The target is uL18, a bacterial protein of the large ribosomal subunit. The binding site lies across its beta strands, which carry F33, R34, Y40 and the stretch from T51 to A54. Target loops border this surface, contributing S35 to Q38, M58 and N97 to F99.

Target sequence: MSQVDKTARRQKIKARSRAVVRGTQERPRLCVFRSLSQIYAQLIDDESGKTLMAASSMSKENAGLTGTKSEVSAAIGKQIAEKALAQGISRVVFDRNGFRYHGRIKALADGAREAGLIF

The binder is a 68-residue minibinder that meets the site with its first and third helices.

Starting sequence: SEYEEAAVKITKRAFKELAEYLKGRRSERYIKAFERLFKRAYRLYENGKITDSQFFELAQKIYVRFTQ

Structure prediction before any mutation:
Amino acid sequence: MSQVDKTARRQKIKARSRAVVRGTQERPRLCVFRSLSQIYAQLIDDESGKTLMAASSMSKENAGLTGTKSEVSAAIGKQIAEKALAQGISRVVFDRNGFRYHGRIKALADGAREAGLIF
Amino acid sequence: SEYEEAAVKITKRAFKELAEYLKGRRSERYIKAFERLFKRAYRLYENGKITDSQFFELAQKIYVRFTQ
Repeated sequence: MSQVDKTARRQKIKARSRAVVRGTQERPRLCVFRSLSQIYAQLIDDESGKTLMAASSMSKENAGLTGTKSEVSAAIGKQIAEKALAQGISRVVFDRNGFRYHGRIKALADGAREAGLIF
Repeated sequence: SEYEEAAVKITKRAFKELAEYLKGRRSERYIKAFERLFKRAYRLYENGKITDSQFFELAQKIYVRFTQ
């Protein structure tokens, strides 16, 4: 009798879920982890549960990467953006993960934007 | 995927680095509180209670709290 009622109930339950920044394959979620010495960035498709690509200041390809932590962060932002663009992804949703938009987080975002990523 | 496992591995390494950094700068009680919070977050992830992205976000919040 009430298939419409079940659908509405499911939609209400979905709406009561905590708000989460969500990525898709077409517009993945840019997530950042910042440690004392390193910075990490990932592009996540929350629909499939897959990490589409990543860039890390600790990776072997970055062994020669030098500069201030902000300069390194900008370089990692550029790298994740270049990887995304090579796969046909130009738009992302930036997940600040509760951090203020400044310092190394801002540097990473600025580097990604300079390389062509839109967010 | 390999990226998700790599991200978790990098997070664990960052927490070991922070724990080592705090030795001699903070009390053992402070460091144990940090370690307990990280272990709890990791258990939630390991037991499937949170996703890798939720763990990554939670780990970052714990990390920032204990660098102040």

All structures here are computed, as is every verdict on whether a swap strengthens, weakens or preserves binding; nothing is measured. Each design is made from, and compared with, the best one so far, called the parent. Swaps are always in the binder.

## Position 10

The first design swaps I to F at position 10, on helix 1, where the isoleucine rests against the target's Y40. If built, would it beat the starting design? Most likely, yes: predicted binding is far better, and it becomes the parent.

The phenylalanine keeps the target's Y40 and also reaches F33, S35, Q38, I39 and M58. Its broad ring probably fills space between strand and loop that isoleucine leaves open.

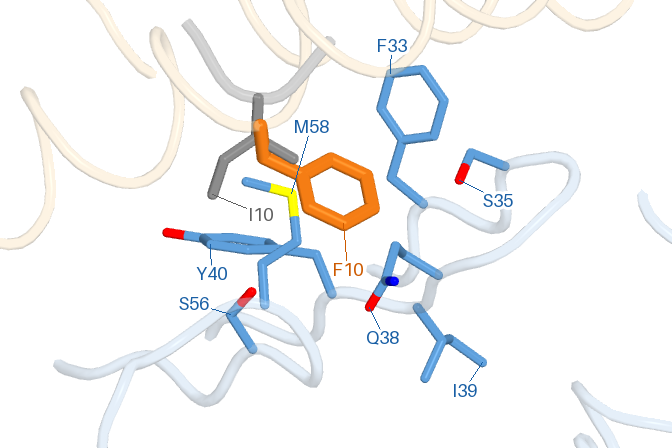
I to F at position 10, with the old side chain gray, the new one orange and target residues, including F33, Y40 and M58, blue. These views use one predicted model apiece and draw its polar contacts as dashes; only those that persist from model to model count as bonds in the text.

## Positions 10 and 53

Next come F to L at position 10, replacing that ring, and S to N at position 53, on helix 3. The serine touches the target's I44 and hydrogen-bonds to its G49 backbone. Is this an improvement on the parent? No, it is a predicted step backward.

Leucine retains the target's F33, Y40 and M58 but misses S35, Q38 and I39, while asparagine loses the backbone bond. Either loss could be responsible.

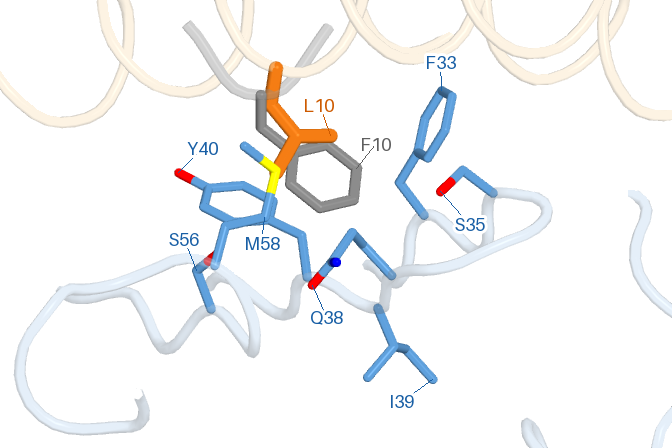
F to L at position 10, among target residues including F33, Y40 and M58.

## Positions 11 and 56

This design combines T to Y at position 11 with F to I at position 56. Both old residues touch the target's F33, and the phenylalanine also meets its Y40 and Q42. Does the pair hurt binding? Yes, it is predicted to, so the parent stays.

The tyrosine adds a hydrogen bond to the target's Q42, while the isoleucine sits against Q42 and I44. Lost aromatic packing may outweigh the new bond, though the swaps' effects cannot be separated.

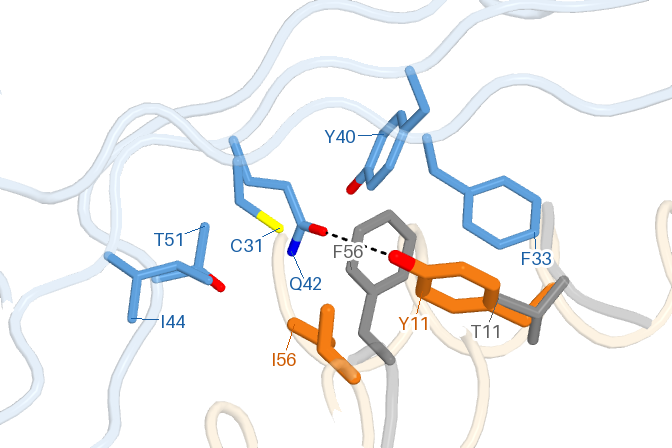
T to Y at position 11 and F to I at position 56, near the target's F33, Y40, Q42 and I44.

## Positions 57 and 60

Here the swaps are E to R at position 57 and Q to I at position 60, both on helix 3. The glutamate forms a salt bridge with the target's R29 but lies near its negative D95. The glutamine bonds to the target's V32 backbone and touches F33 and F99. Does the binder hold on as well as before? Yes, and it is expected to do better, so both swaps join the parent.

Although close to the target's positive R29, the arginine pairs with D46 and D95, touches V20 and bonds to the V21 backbone. The isoleucine lies against the target's F33, N97 and F99. Better charge matching and nonpolar packing may both contribute.

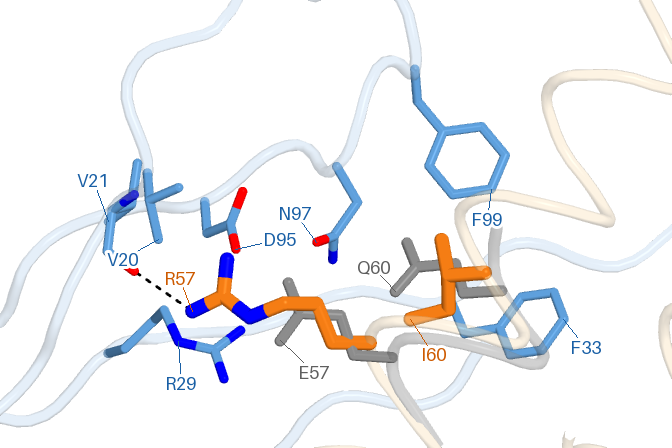
E to R at position 57 and Q to I at position 60, with the target's V21, R29, F33, D95 and F99.

## Positions 17 and 21

Back on helix 1, E to T at position 17 accompanies Y to Q at position 21. Both old residues touch the target's L36, and the glutamate hydrogen-bonds to that loop at S35, S37 and the backbone. Keep, cut or indifferent? Cut: predicted binding is far worse.

The glutamine still meets the target's L36, but the threonine only grazes it and makes none of the loop bonds. Its short reach is a possible cause, though this pair alone cannot assign blame.

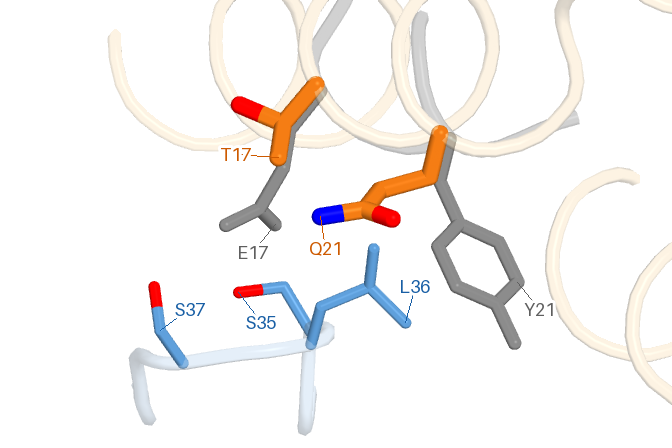
E to T at position 17 and Y to Q at position 21, beside the target's S35, L36 and S37.

## Positions 60 and 67

This design swaps I to W at position 60 and T to E at position 67. The isoleucine contacts the target's F33, N97 and F99, while the threonine has no lasting partner. Should the pair be avoided? No, it boosts predicted binding and is carried forward.

Both new residues engage the target's R34: tryptophan lies against it as well as F33 and F99, and glutamate forms a salt bridge. A large ring and a negative charge each suit an arginine, so either or both may help.

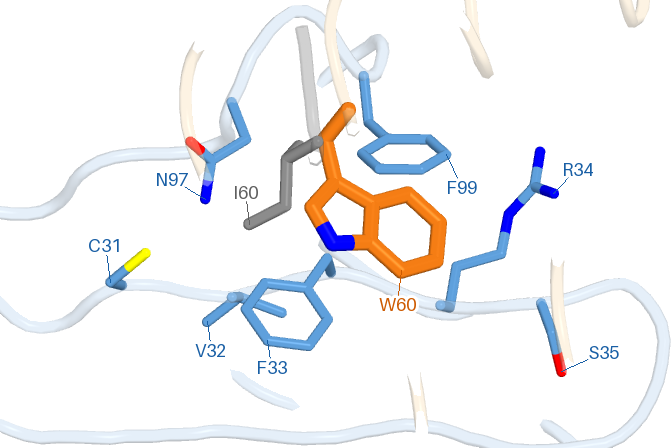
I to W at position 60, near the target's F33, R34 and F99.

## Positions 4 and 13

Now E to D at position 4 joins R to K at position 13. The glutamate hydrogen-bonds to the side chain and backbone of the target's T51, and the arginine leans on its M58. Would this design outdo the parent? Probably not; they are predicted to be even, and the parent stays.

Aspartate keeps the side-chain bond and lysine still meets the target's M58. The lost backbone bond appears dispensable.

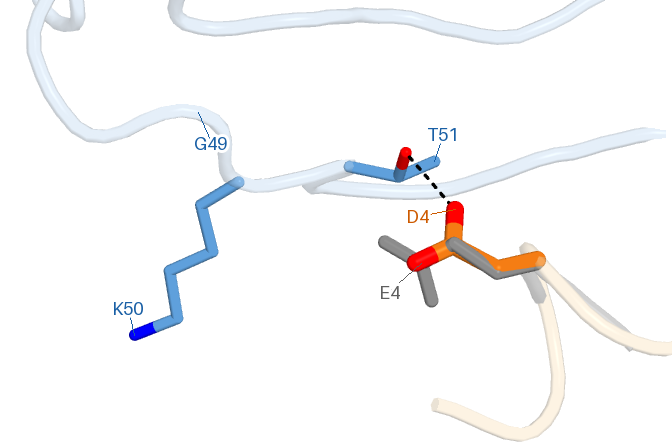
E to D at position 4, beside the target's G49, K50 and T51.

## Position 65

The swap R to Y at position 65 changes a helix 3 residue with no consistent target contact. Is it an improvement? No, predicted binding is on par, and the arginine stays.

The tyrosine finds no stable partner either, probably because this position lies outside the interface.

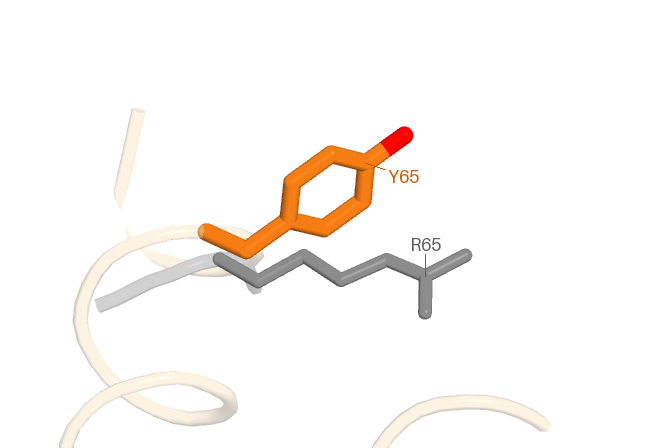
R to Y at position 65, with no target residue near enough to draw.

## Position 63

This design swaps Y to W at position 63. The tyrosine hydrogen-bonds to the target's L36 backbone and touches its F99. Does binding suffer? Yes, according to the prediction, so the swap is dropped.

Tryptophan contacts the target's S35, L36 and F99, but neither it nor the binder's E17 now bonds to the L36 backbone. Extra bulk seems a poor substitute for a well-placed hydroxyl.

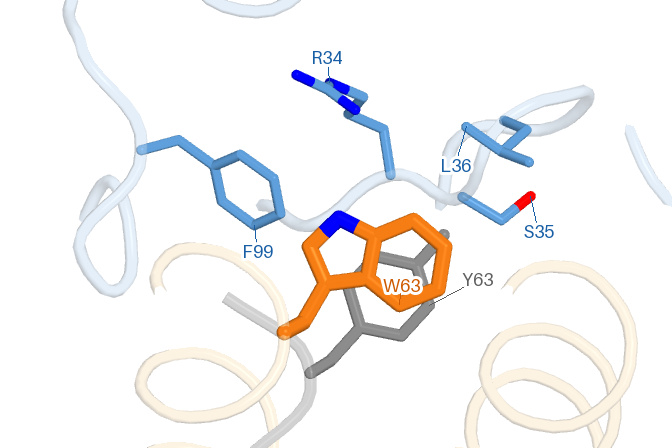
Y to W at position 63, near the target's S35, L36 and F99.

## Position 60

With W to E at position 60, an acid replaces the ring lying against the target's F33, R34 and F99. Does the binder still hold on as well? No, its predicted hold is far weaker, and tryptophan stays.

Glutamate touches the target's F33 and N97 without pairing with R34. A smaller, charged side chain probably covers this aromatic patch poorly and pays a price for shedding water.

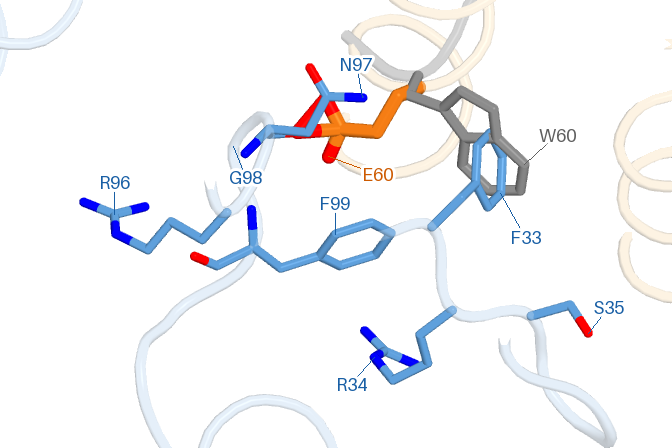
W to E at position 60, with the target's F33, R34, N97 and F99.

## Positions 11 and 60

Here T to L at position 11, where threonine now only brushes the target's F33, is combined with the same W to E at position 60. Is this one to keep, cut or shrug at? Cut, as computed binding falls far below the parent's.

Leucine settles against the target's F33, and glutamate meets F33, G98 and F99. The added packing apparently cannot make up for the missing tryptophan.

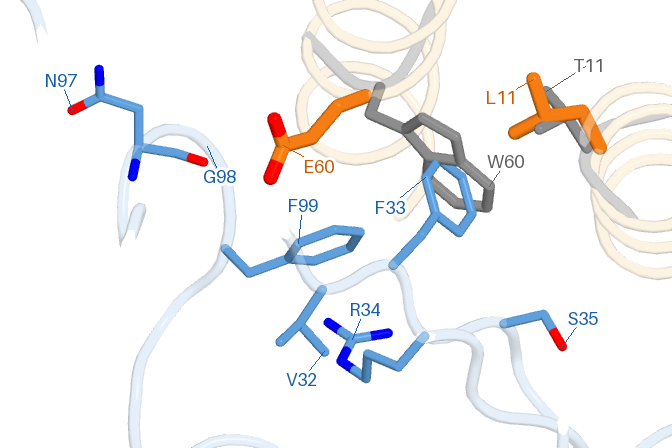
T to L at position 11 and W to E at position 60, near the target's F33, G98 and F99.

## Positions 17 and 63

This design pairs E to P at position 17 with Y to F at position 63. Both old residues hydrogen-bond to the target's L36 backbone, and the glutamate also bonds to its S35 and S37. Is this a combination to avoid? Yes, predicted binding drops sharply.

No reliable bound arrangement emerges, so contacts cannot explain the result. In general, proline disrupts helices, and neither new side chain can supply the old hydrogen bonds.

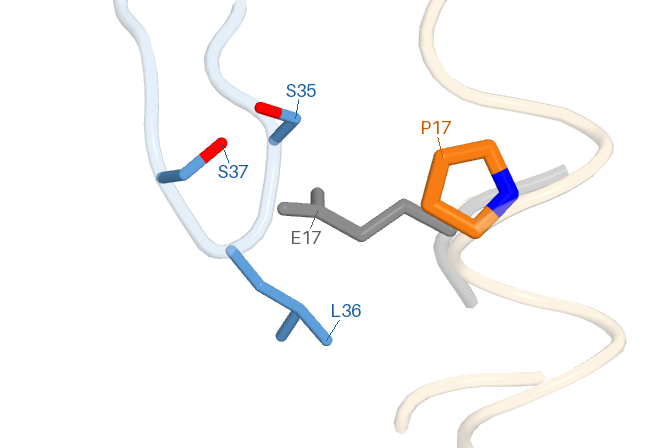
E to P at position 17, with the variant overlaid on the parent's pose beside the target's S35, L36 and S37.

## Position 21

Now Y to Q at position 21 appears alone, replacing a ring that rests on the target's L36. Would it beat the parent? Probably not; predicted binding is about equal, and the parent is retained.

Glutamine preserves the contact, so the ring seems unnecessary. This points to E to T at position 17 as the likely cause of the large drop when the two came together.

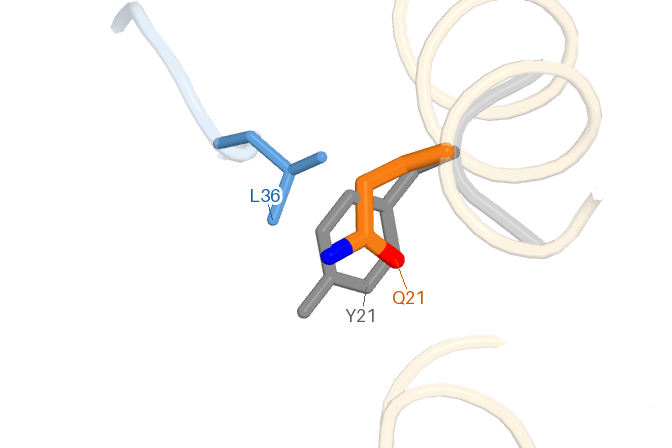
Y to Q at position 21, next to the target's L36.

## Positions 10 and 13

The swaps here are F to S at position 10 and R to K at position 13. The phenylalanine nestles among the target's F33 to S35, Q38 to Y40 and M58, and the arginine also touches M58. Does this improve on the parent? No, it is predicted to be a large step backward.

Lysine keeps its contact, but serine reaches only the target's Y40. Neither swap is tested alone, although the lysine's earlier appearance in a neutral design suggests that losing the ring matters more.

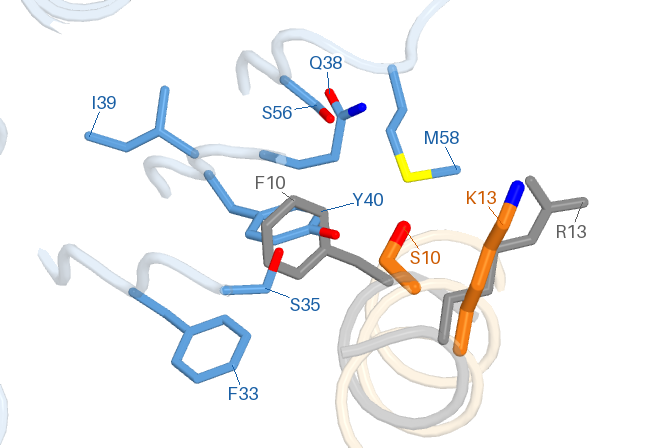
F to S at position 10 and R to K at position 13, near the target's F33, Y40 and M58.

## Position 57

This design swaps R to K at position 57. In the parent, the arginine pairs with the target's D95, touches V20, bonds to the V21 backbone and sits near R29. Does the swap hurt? No, modelled binding is essentially unchanged, and the parent stays.

Lysine merely skims the target's N97, so the contacts do not explain the tie. Avoiding a negative charge here may matter more than any particular bond.

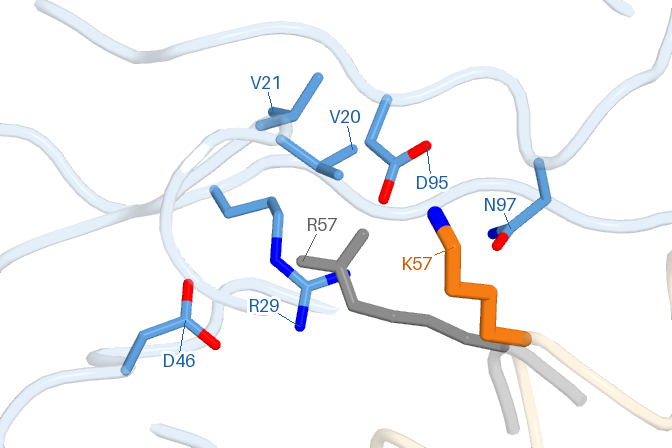
R to K at position 57, with the target's V20, V21, R29, D95 and N97.

## Positions 3 and 57

Here Y to V at position 3 accompanies the same R to K at position 57. The tyrosine, early in helix 1, lies along the target's T51, L52, M53 and A54, while its backbone bonds to the target's Y40. Does this design hold on as well as the parent? No, it is expected to bind less well.

Valine keeps the backbone bond but reaches only T51 on that target strand, and lysine now pairs with the target's D95. Since the lysine swap is neutral alone, the lost tyrosine packing is the likely cause.

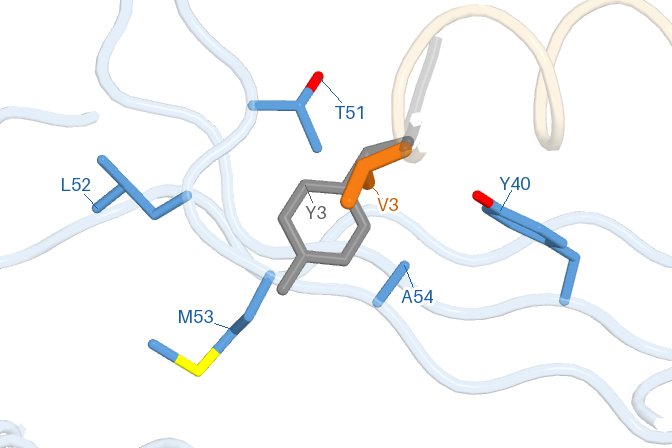
Y to V at position 3, beside the target's Y40 and T51 to A54.

## What the target wants

The best design overall carries I to F at position 10, E to R at position 57, Q to W at position 60 and T to E at position 67. It is predicted to bind far better than the start, with a confidently modelled interface.

Final sequence: SEYEEAAVKFTKRAFKELAEYLKGRRSERYIKAFERLFKRAYRLYENGKITDSQFFRLAWKIYVRFEQ

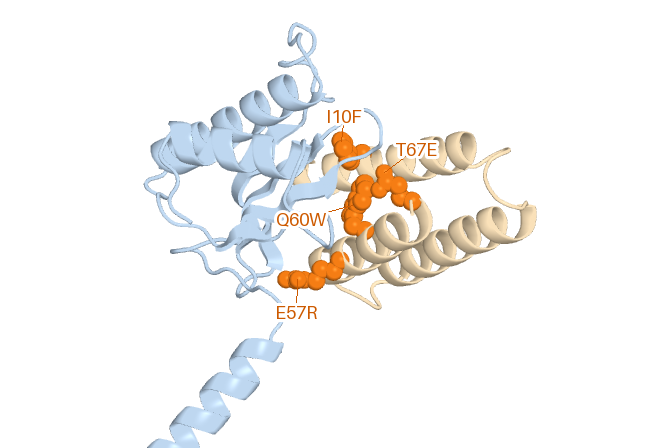
The whole final complex, with the target pale blue, the binder pale orange and side chains that differ from the start as orange spheres.

The predictions favor large aromatic side chains on the binder: F10 among the target's F33, Y40 and M58, W60 against its F33, R34 and F99, and Y3 along its T51 to A54 strand. They also favor hydrogen bonds to the target's S35 to S37 loop, supplied by the binder's E17 and Y63. A positive residue at binder position 57 and a negative one at 67 complement the target's D95 and R34, although neither charge is introduced on its own.

Binder positions 4, 13, 21 and 65 appear to tolerate the swaps tried. The predictions argue against smaller side chains at binder positions 3 and 10, glutamate at 60, tryptophan at 63, and residues at 17 that cannot bond to the loop.